A Nanobody Against an ArsR/SmtB Family Metalloregulator: Side Chains at a Helical Surface

The target is a metalloregulator of the ArsR/SmtB family from Ectobacillus ponti, possibly one domain of the full protein. The binder is a nanobody of 113 residues. The structures and binding outcomes described here all come from computational prediction; none was measured.

Target sequence: MAISKERFEEVADQLRVLSHPTRLQIMSLLFQNEKMNVSTIHATLDIPQSTASQHISKLKSAGLVQGTRDGLEILYEVNKENVQELKQAIQKAS
Starting nanobody: QVQLQESGGGLVQPGGSLRLSCAASGTIDSIDFMGWYRQAPGKERELVASIFLGVVKTYAESVEGRFTISRDNVKNTLYLQMNSLKPEDTAMYYCRDYFSGSWGQGTQVTVSS

Predicted complex (target, then binder):
């Protein structure tokens, strides 16, 4: 199947967002844990909470991470469906 | 449920090259996120390189330009090509599958004249 222009641009943005060491570290934590809030993520990576929030926001805006409200907190997790679709798009373009 | 086996380590002179391999078996998730770590004597295990989805690669600053991570999806094998080796690269090298959190048993790399 051919990739639409819109999907191709989305894939390029997703790859650009993933090409950052801290954002890959966040992805690895979320793969190893089911769900995490920002407090646990920033403490585990030993980075400022505002920095972790900015990276998570970029991952979320790219559709790679999703958040679910749990009381007063947001629990983040990898959007595995979108990551799987990204993998499939990369394989078709290569 | 993923089993990882490293190979390709050894003794090499400074400036030399080695290629490490990590064979993956068992139930492998379709999401490909793997990496290489190393642990020198008396030091903590540190990330050397990672690869996500076969195309997104990151490297530790100390190895960038000298090491190349790659993956063979057909053989389910992760590689680390190590060029221009230095004595400070001496360590036990471990492969990791990020989805399962599994580690291999390690392969020793020794860079000595």
């Amino acid at each position: 199947m051919a990739i639409s222009k819109e999907r191709f641009e989305e894939v390029a943005d997703q790859l650009r967002v993933l090409s950052h060491p801290t954002r890959l570290q966040i992805m690895s934590l979320l793969f190893q844990n089911e769900k995490m809030n920002v407090s646990t993520i920033h403490a585990t990576l030993d980075i400022p909470q505002s920095t972790a929030s900015q990276h998570i926001s970029k991952l979320k805006s790219a559709g790679l991470v999703q958040g679910t409200r749990d009381g007063l907190e947001i629990l983040y997790e990898v959007n595995k469906e979108n990551v799987q679709e990204l993998k499939q798009a990369i394989q078709k373009a290569s | 449920q993923v089993q990882l086996q490293e190979s390709g380590g050894g003794l090499v002179q400074p400036g030399g090259s080695l290629r490490l391999s990590c064979a993956a078996s068992g139930t492998i998730d379709s999401i490909d996120f793997m990496g290489w770590y190393r642990q020198a004597p008396g030091k903590e295990r540190e990330l050397v390189a990672s690869i996500f989805l076969g195309v997104v690669k990151t490297y530790a600053e100390s190895v960038e330009g000298r090491f190349t991570i790659s993956r063979d999806n057909v053989k389910n094998t992760l590689y680390l090509q190590m060029n221009s080796l230095k004595p400070e690269d001496t360590a036990m090298y471990y492969c990791r599958d990020y989805f399962s959190g599994s580690w291999g048993q390690g392969t020793q790399v020794t860079v000595s004249s």

Residues are numbered sequentially along each chain, so nanobody numbers may differ from antibody schemes. In the modelled complex, all three CDRs of the starting design meet a largely helical surface. In CDR1, F33 lies against target residues L24, M27, S28 and F31, I31 touches V83, D32 forms a salt bridge with K87, and S30 hydrogen-bonds to Q84 and, through its backbone, to K87. In CDR2, F52 sits among L18, L24 and V83, L53 covers L86, K87 and I90, V55 meets I90, V56 meets L18, and T58 rests on P21 and L24. In CDR3, R96 hydrogen-bonds to Q32, Y98 lies against S28, and F99 reaches F31 and K80. Each variant below carries one mutation and is compared with the running best at that point.

1. Computed for V55S: weaker binding to the target. The running best remains the starting design. V55, in CDR2, makes a small hydrophobic contact with the target's I90. The prediction settles on no reliable placement for S55, so its contacts cannot be read. A likely reason is that serine's polar hydroxyl is a poor substitute for an aliphatic group beside isoleucine.

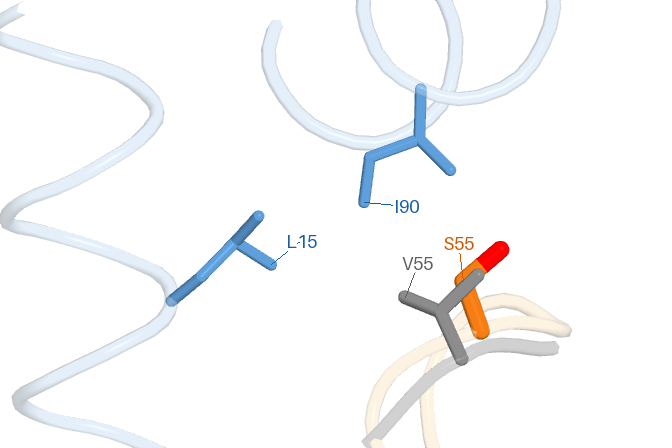
Close-up of V55S near target residues L15 and I90, with the old side chain in gray, the new one in orange and the target's residues in blue. In every panel, a dashed line is a polar contact in that particular model; the discussion ignores those that don't recur across predictions.

2. F52L likely disfavors complex formation, and the starting design stays in place. F52 is the CDR2 aromatic that packs against the target's L18, L24 and V83. Leucine is also hydrophobic, but it is smaller and has no ring, and the model no longer places the residue with confidence. The loss may reflect a cluster that needs the fuller aromatic side chain.

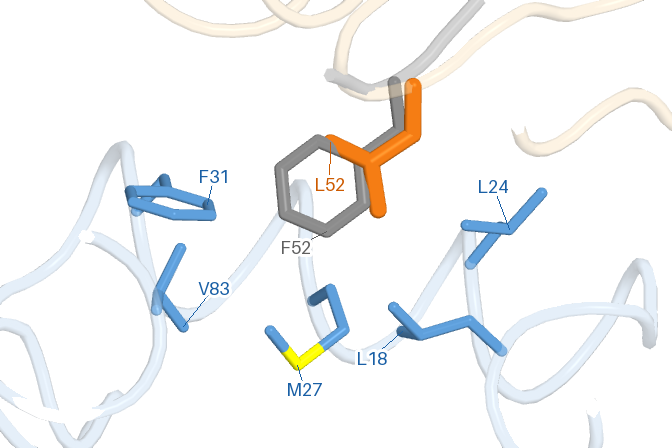
Close-up of F52L among target residues L18, L24, M27, F31 and V83.

3. The D32A variant is predicted to bind the target worse, so D32 is kept. This CDR1 aspartate pairs its negative charge with the positive charge of the target's K87. Alanine has no charge to offer, and the modelled interface around it becomes uncertain. Losing the salt bridge is the simplest explanation, though without a dependable pose it remains an inference.

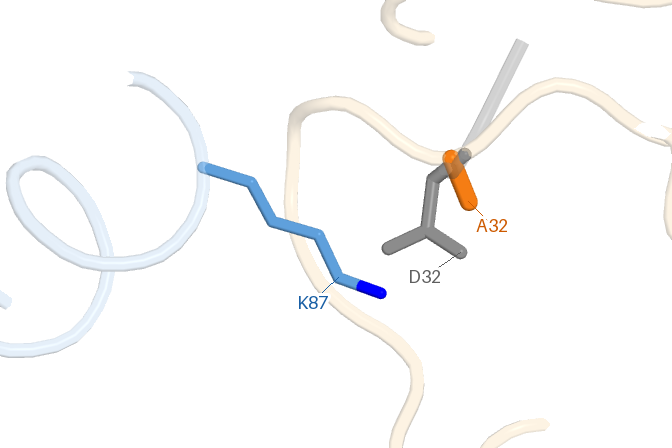
Close-up of D32A beside target residue K87.

4. With L53D installed, the binder is expected to prove far inferior, and the mutation is not carried forward. L53, in CDR2, packs on the target's L86, K87 and I90. Aspartate could in principle attract K87, but it also brings a charge up to L86 and I90, which probably costs more than it gains. No trustworthy arrangement of D53 emerges.

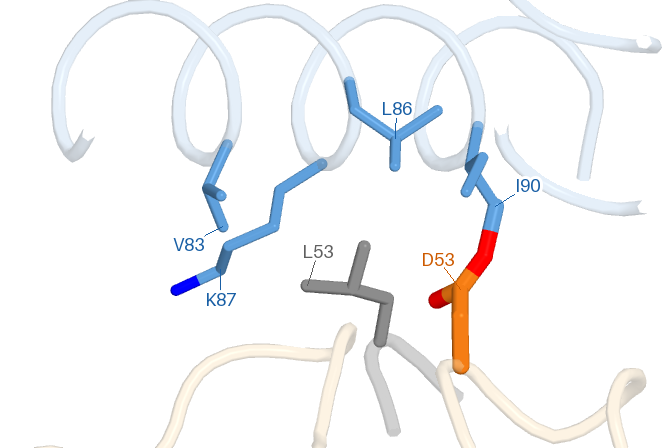
Close-up of L53D near target residues V83, L86, K87 and I90.

5. Computed for F52S: weaker binding to the target, leaving the running best unchanged. This variant returns to the CDR2 phenylalanine that contacts L18, L24 and V83 on the target. Serine is small and polar, so it can replace neither the bulk nor the hydrophobic character of the ring, a plausible cause of the loss. Again, the model commits to no clear position for the new residue.

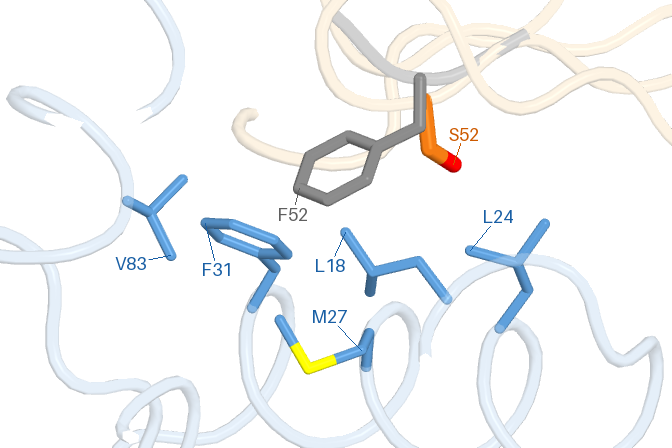
Close-up of F52S, laid onto the earlier design's pose, with target residues L18, L24, M27, F31 and V83.

6. F99V likely favors complex formation, and the variant becomes the running best. F99, in CDR3, packs on the target's F31 and K80; V99 keeps the F31 contact and gives up the one with K80. The contact list is therefore shorter, and it does not explain the gain. One possibility is that a compact side chain suits this spot better than a large ring.

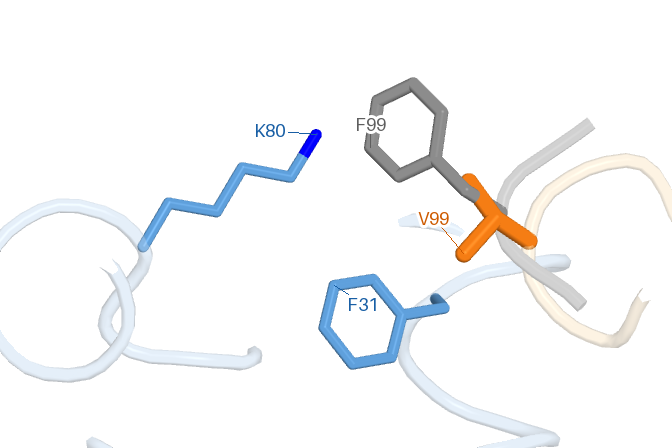
Close-up of F99V near target residues F31 and K80.

7. The G101L variant is predicted to bind the target worse, and the F99V design remains the running best. G101 sits near the end of CDR3, only just within reach of the target's Q32. L101 packs against Q32 more fully, yet the backbone hydrogen bond from the binder's Y98 to that same glutamine disappears. Leucine's added bulk may disturb the loop, making the new contact a poor exchange.

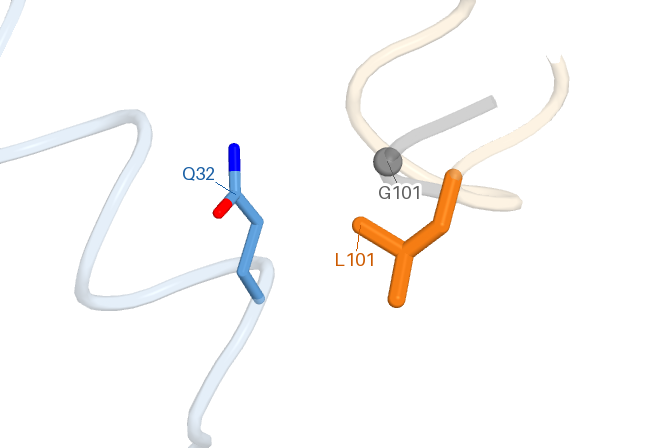
Close-up of G101L beside target residue Q32.

8. With F33Y installed, the binder is expected to prove inferior, so F33 stays. This CDR1 phenylalanine packs on the target's L24, M27, S28 and F31. Y33 still packs on S28 and F31, and its side chain hydrogen-bonds to the backbone of L24, but the packing on L24 and M27 is lost. The new hydrogen bond apparently does not repay that lost hydrophobic contact.

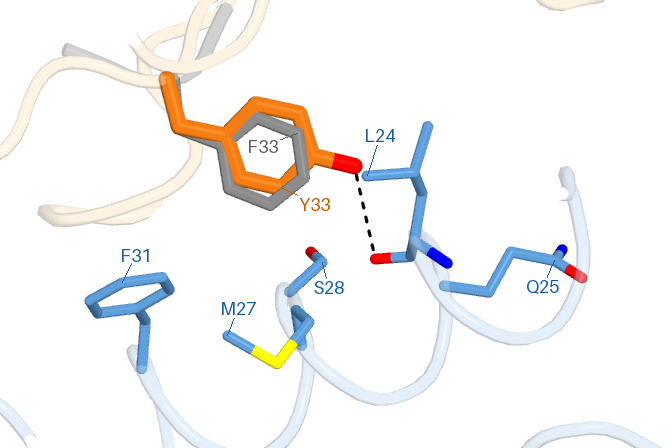
Close-up of F33Y among target residues L24, Q25, M27, S28 and F31.

9. Computed for F33H: far weaker binding to the target, and the running best is again unchanged. The position is the same CDR1 site, facing L24, M27, S28 and F31. Histidine has a ring, but a smaller and more polar one, which probably suits these largely hydrophobic neighbors badly. The model gives no dependable view of where H33 lies.

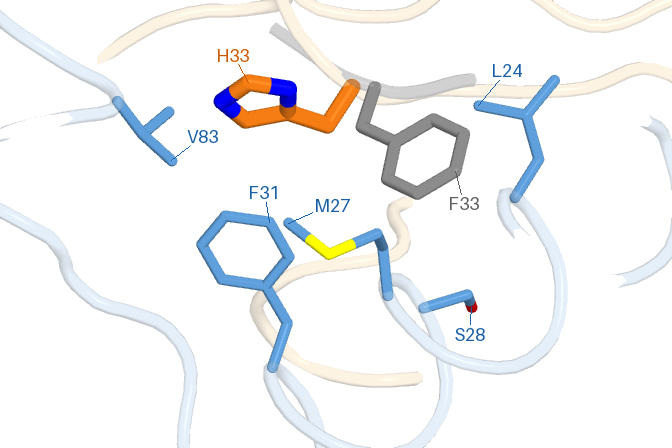
Close-up of F33H near target residues L24, M27, S28, F31 and V83.

10. Y98Q likely favors complex formation by a large margin, and it joins F99V in the running best. Y98, in CDR3, packs on the target's S28 and hydrogen-bonds to Q32 through its backbone. Q98 keeps that bond and adds a second backbone hydrogen bond, to S28. Elsewhere, V56 gains S19 but loses L24, F52 loses a contact with M27, and the salt bridge between D32 and K87 is no longer seen. A flexible, polar side chain may let the loop sit closer to polar S28 and Q32.

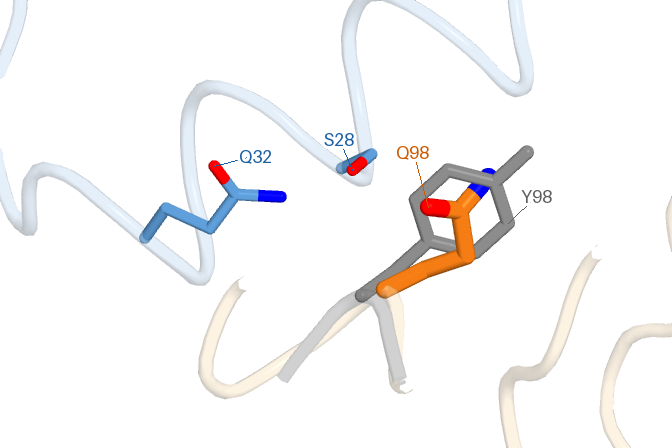
Close-up of Y98Q near target residues S28 and Q32.

11. The V56I variant is predicted to bind the target about as well, so the running best keeps V56. In this design the CDR2 valine packs on the target's L18 and S19; I56 packs on L15 and L18 instead. Nearby, L47 of the framework gains Q25 and T58 gains S19. Isoleucine is only slightly larger and equally hydrophobic, which fits a near-neutral exchange.

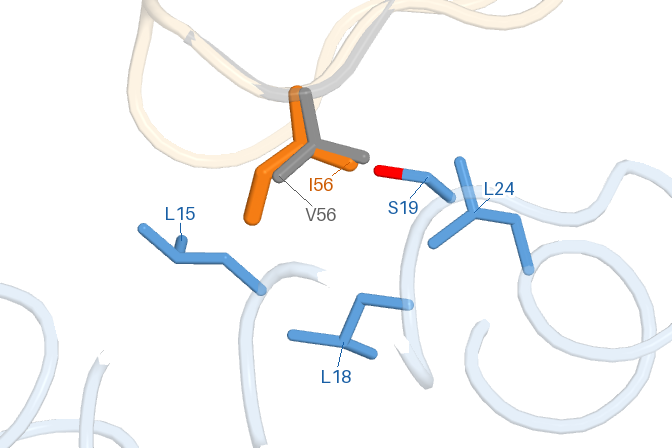
Close-up of V56I near target residues L15, L18, S19 and L24.

12. With F52Y installed, the binder is expected to prove far inferior, and F52 is retained. In the current design F52 packs on the target's L18, L24 and F31. Tyrosine preserves the aromatic ring and adds a single hydroxyl, yet the predicted placement is no longer reliable. The likely problem is a polar group brought into a hydrophobic cluster.

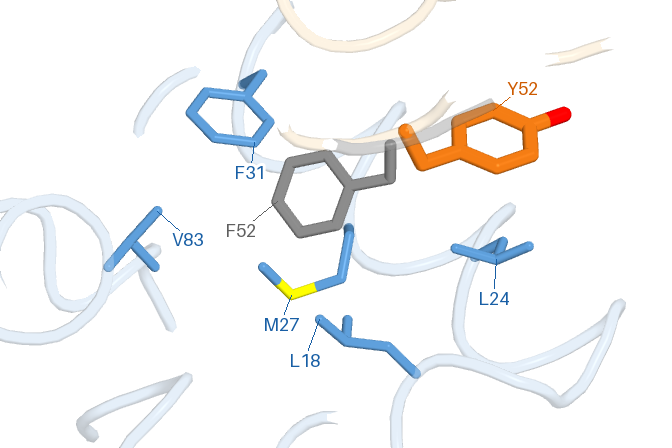
Close-up of F52Y among target residues L18, L24, M27, F31 and V83.

13. Computed for S100R: essentially unaltered binding to the target, and the running best stands. S100, in CDR3, makes only marginal contact with the target's Q32, and R100 does no more, despite its length and charge. T58 gains a contact with S19 while I31 loses V83. A side chain that hardly engages the target has little to change, which probably accounts for the result.

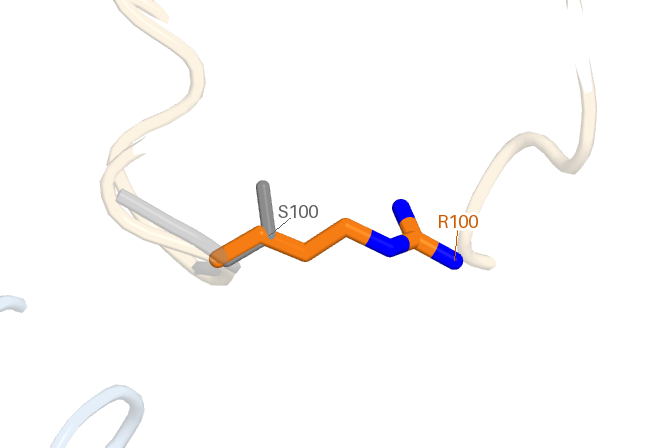
Close-up of S100R, where no target residue is close enough to be drawn.

14. V56P likely disfavors complex formation strongly, so the mutation is dropped. V56 packs on the target's L18 and S19 from CDR2. Proline is hydrophobic too, but its ring restricts the backbone, and the loop may be unable to hold its shape around it. The contacts of P56 cannot be assigned with any assurance.

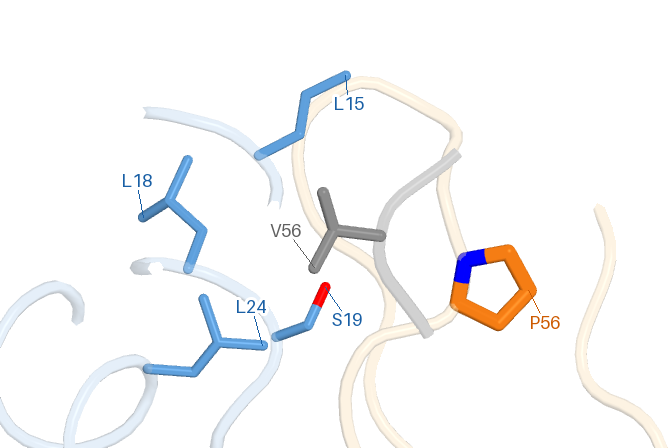
Close-up of V56P, laid onto the earlier design's pose, with target residues L15, L18, S19 and L24.

15. The V56L variant is predicted to bind the target much worse, and V56 remains. L56 packs on the target's L15 and L18, exactly the pair that I56 contacts without a comparable loss. The contacts therefore do not explain this result. Leucine does branch one carbon farther from the backbone than valine or isoleucine, so side-chain shape may matter here, but that is a tentative reading.

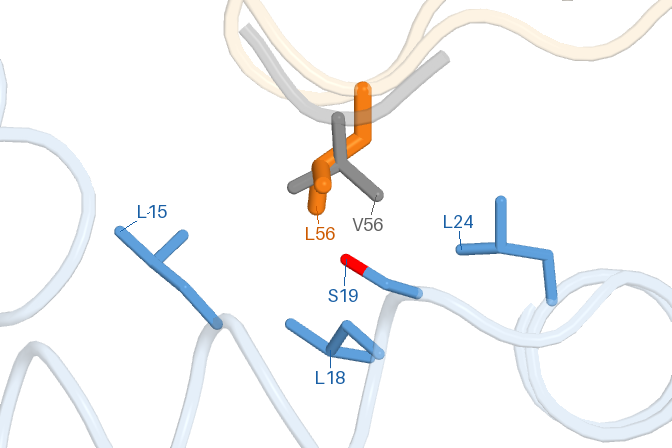
Close-up of V56L near target residues L15, L18, S19 and L24.

16. With T58V installed, the binder is expected to prove superior, and the variant becomes the running best. T58, in CDR2, packs on the target's P21 and L24; V58 keeps both and adds S19 and H20. L47 also gains Q25, and the side chain of Q98 gains a hydrogen bond to S28, while F52 loses F31. Replacing a hydroxyl with a methyl group probably suits the surface around P21 and L24.

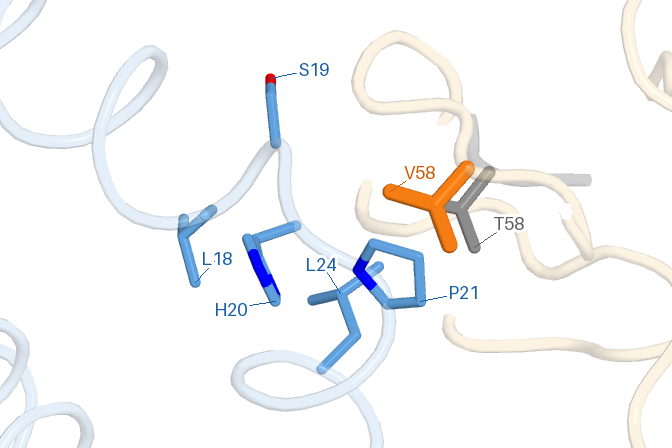
Close-up of T58V near target residues L18, S19, H20, P21 and L24.

The last running best is the overall best: the starting nanobody with F99V/Y98Q/T58V. It is predicted to bind far better than the starting design, and its modelled interface is confident.

Final nanobody: QVQLQESGGGLVQPGGSLRLSCAASGTIDSIDFMGWYRQAPGKERELVASIFLGVVKVYAESVEGRFTISRDNVKNTLYLQMNSLKPEDTAMYYCRDQVSGSWGQGTQVTVSS

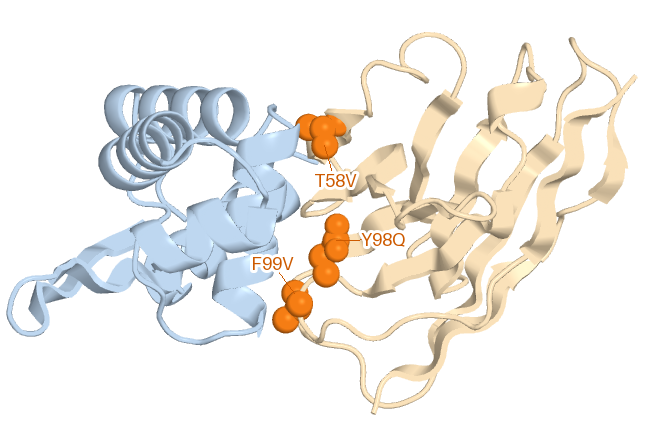
The whole final complex, with the target in pale blue, the binder in pale orange and the side chains that differ from the start shown as orange spheres.

What this target wants, as far as the predictions go, is a hydrophobic core from CDR1 and CDR2 with a compact, partly polar CDR3 beside it. Positions 33 and 52 carry much of that core, against L24 and its neighbors on the target. Both favor phenylalanine: tyrosine is disfavored at each, as are histidine at 33 and leucine or serine at 52. Position 53 favors an aliphatic residue over L86, K87 and I90, and an acid there is strongly disfavored. Position 55 favors valine over serine beside I90.

Position 56 favors valine or isoleucine; proline and leucine are to be avoided, though the contacts leave the leucine result unexplained. At 58, valine is favored over threonine, with contacts reaching S19, H20, P21 and L24.

In CDR3, glutamine is favored over tyrosine at 98, near S28 and Q32, and valine over phenylalanine at 99, against F31. Glycine is worth keeping at 101, while 100 appears tolerant of the one change tried. The acid at 32 calls for more caution: removing it hurts the starting design, yet its salt bridge with K87 is absent from the final model, so its value there is untested. S30 and R96 hydrogen-bond to Q84 and Q32 in the final model, but neither was varied, so their importance remains open.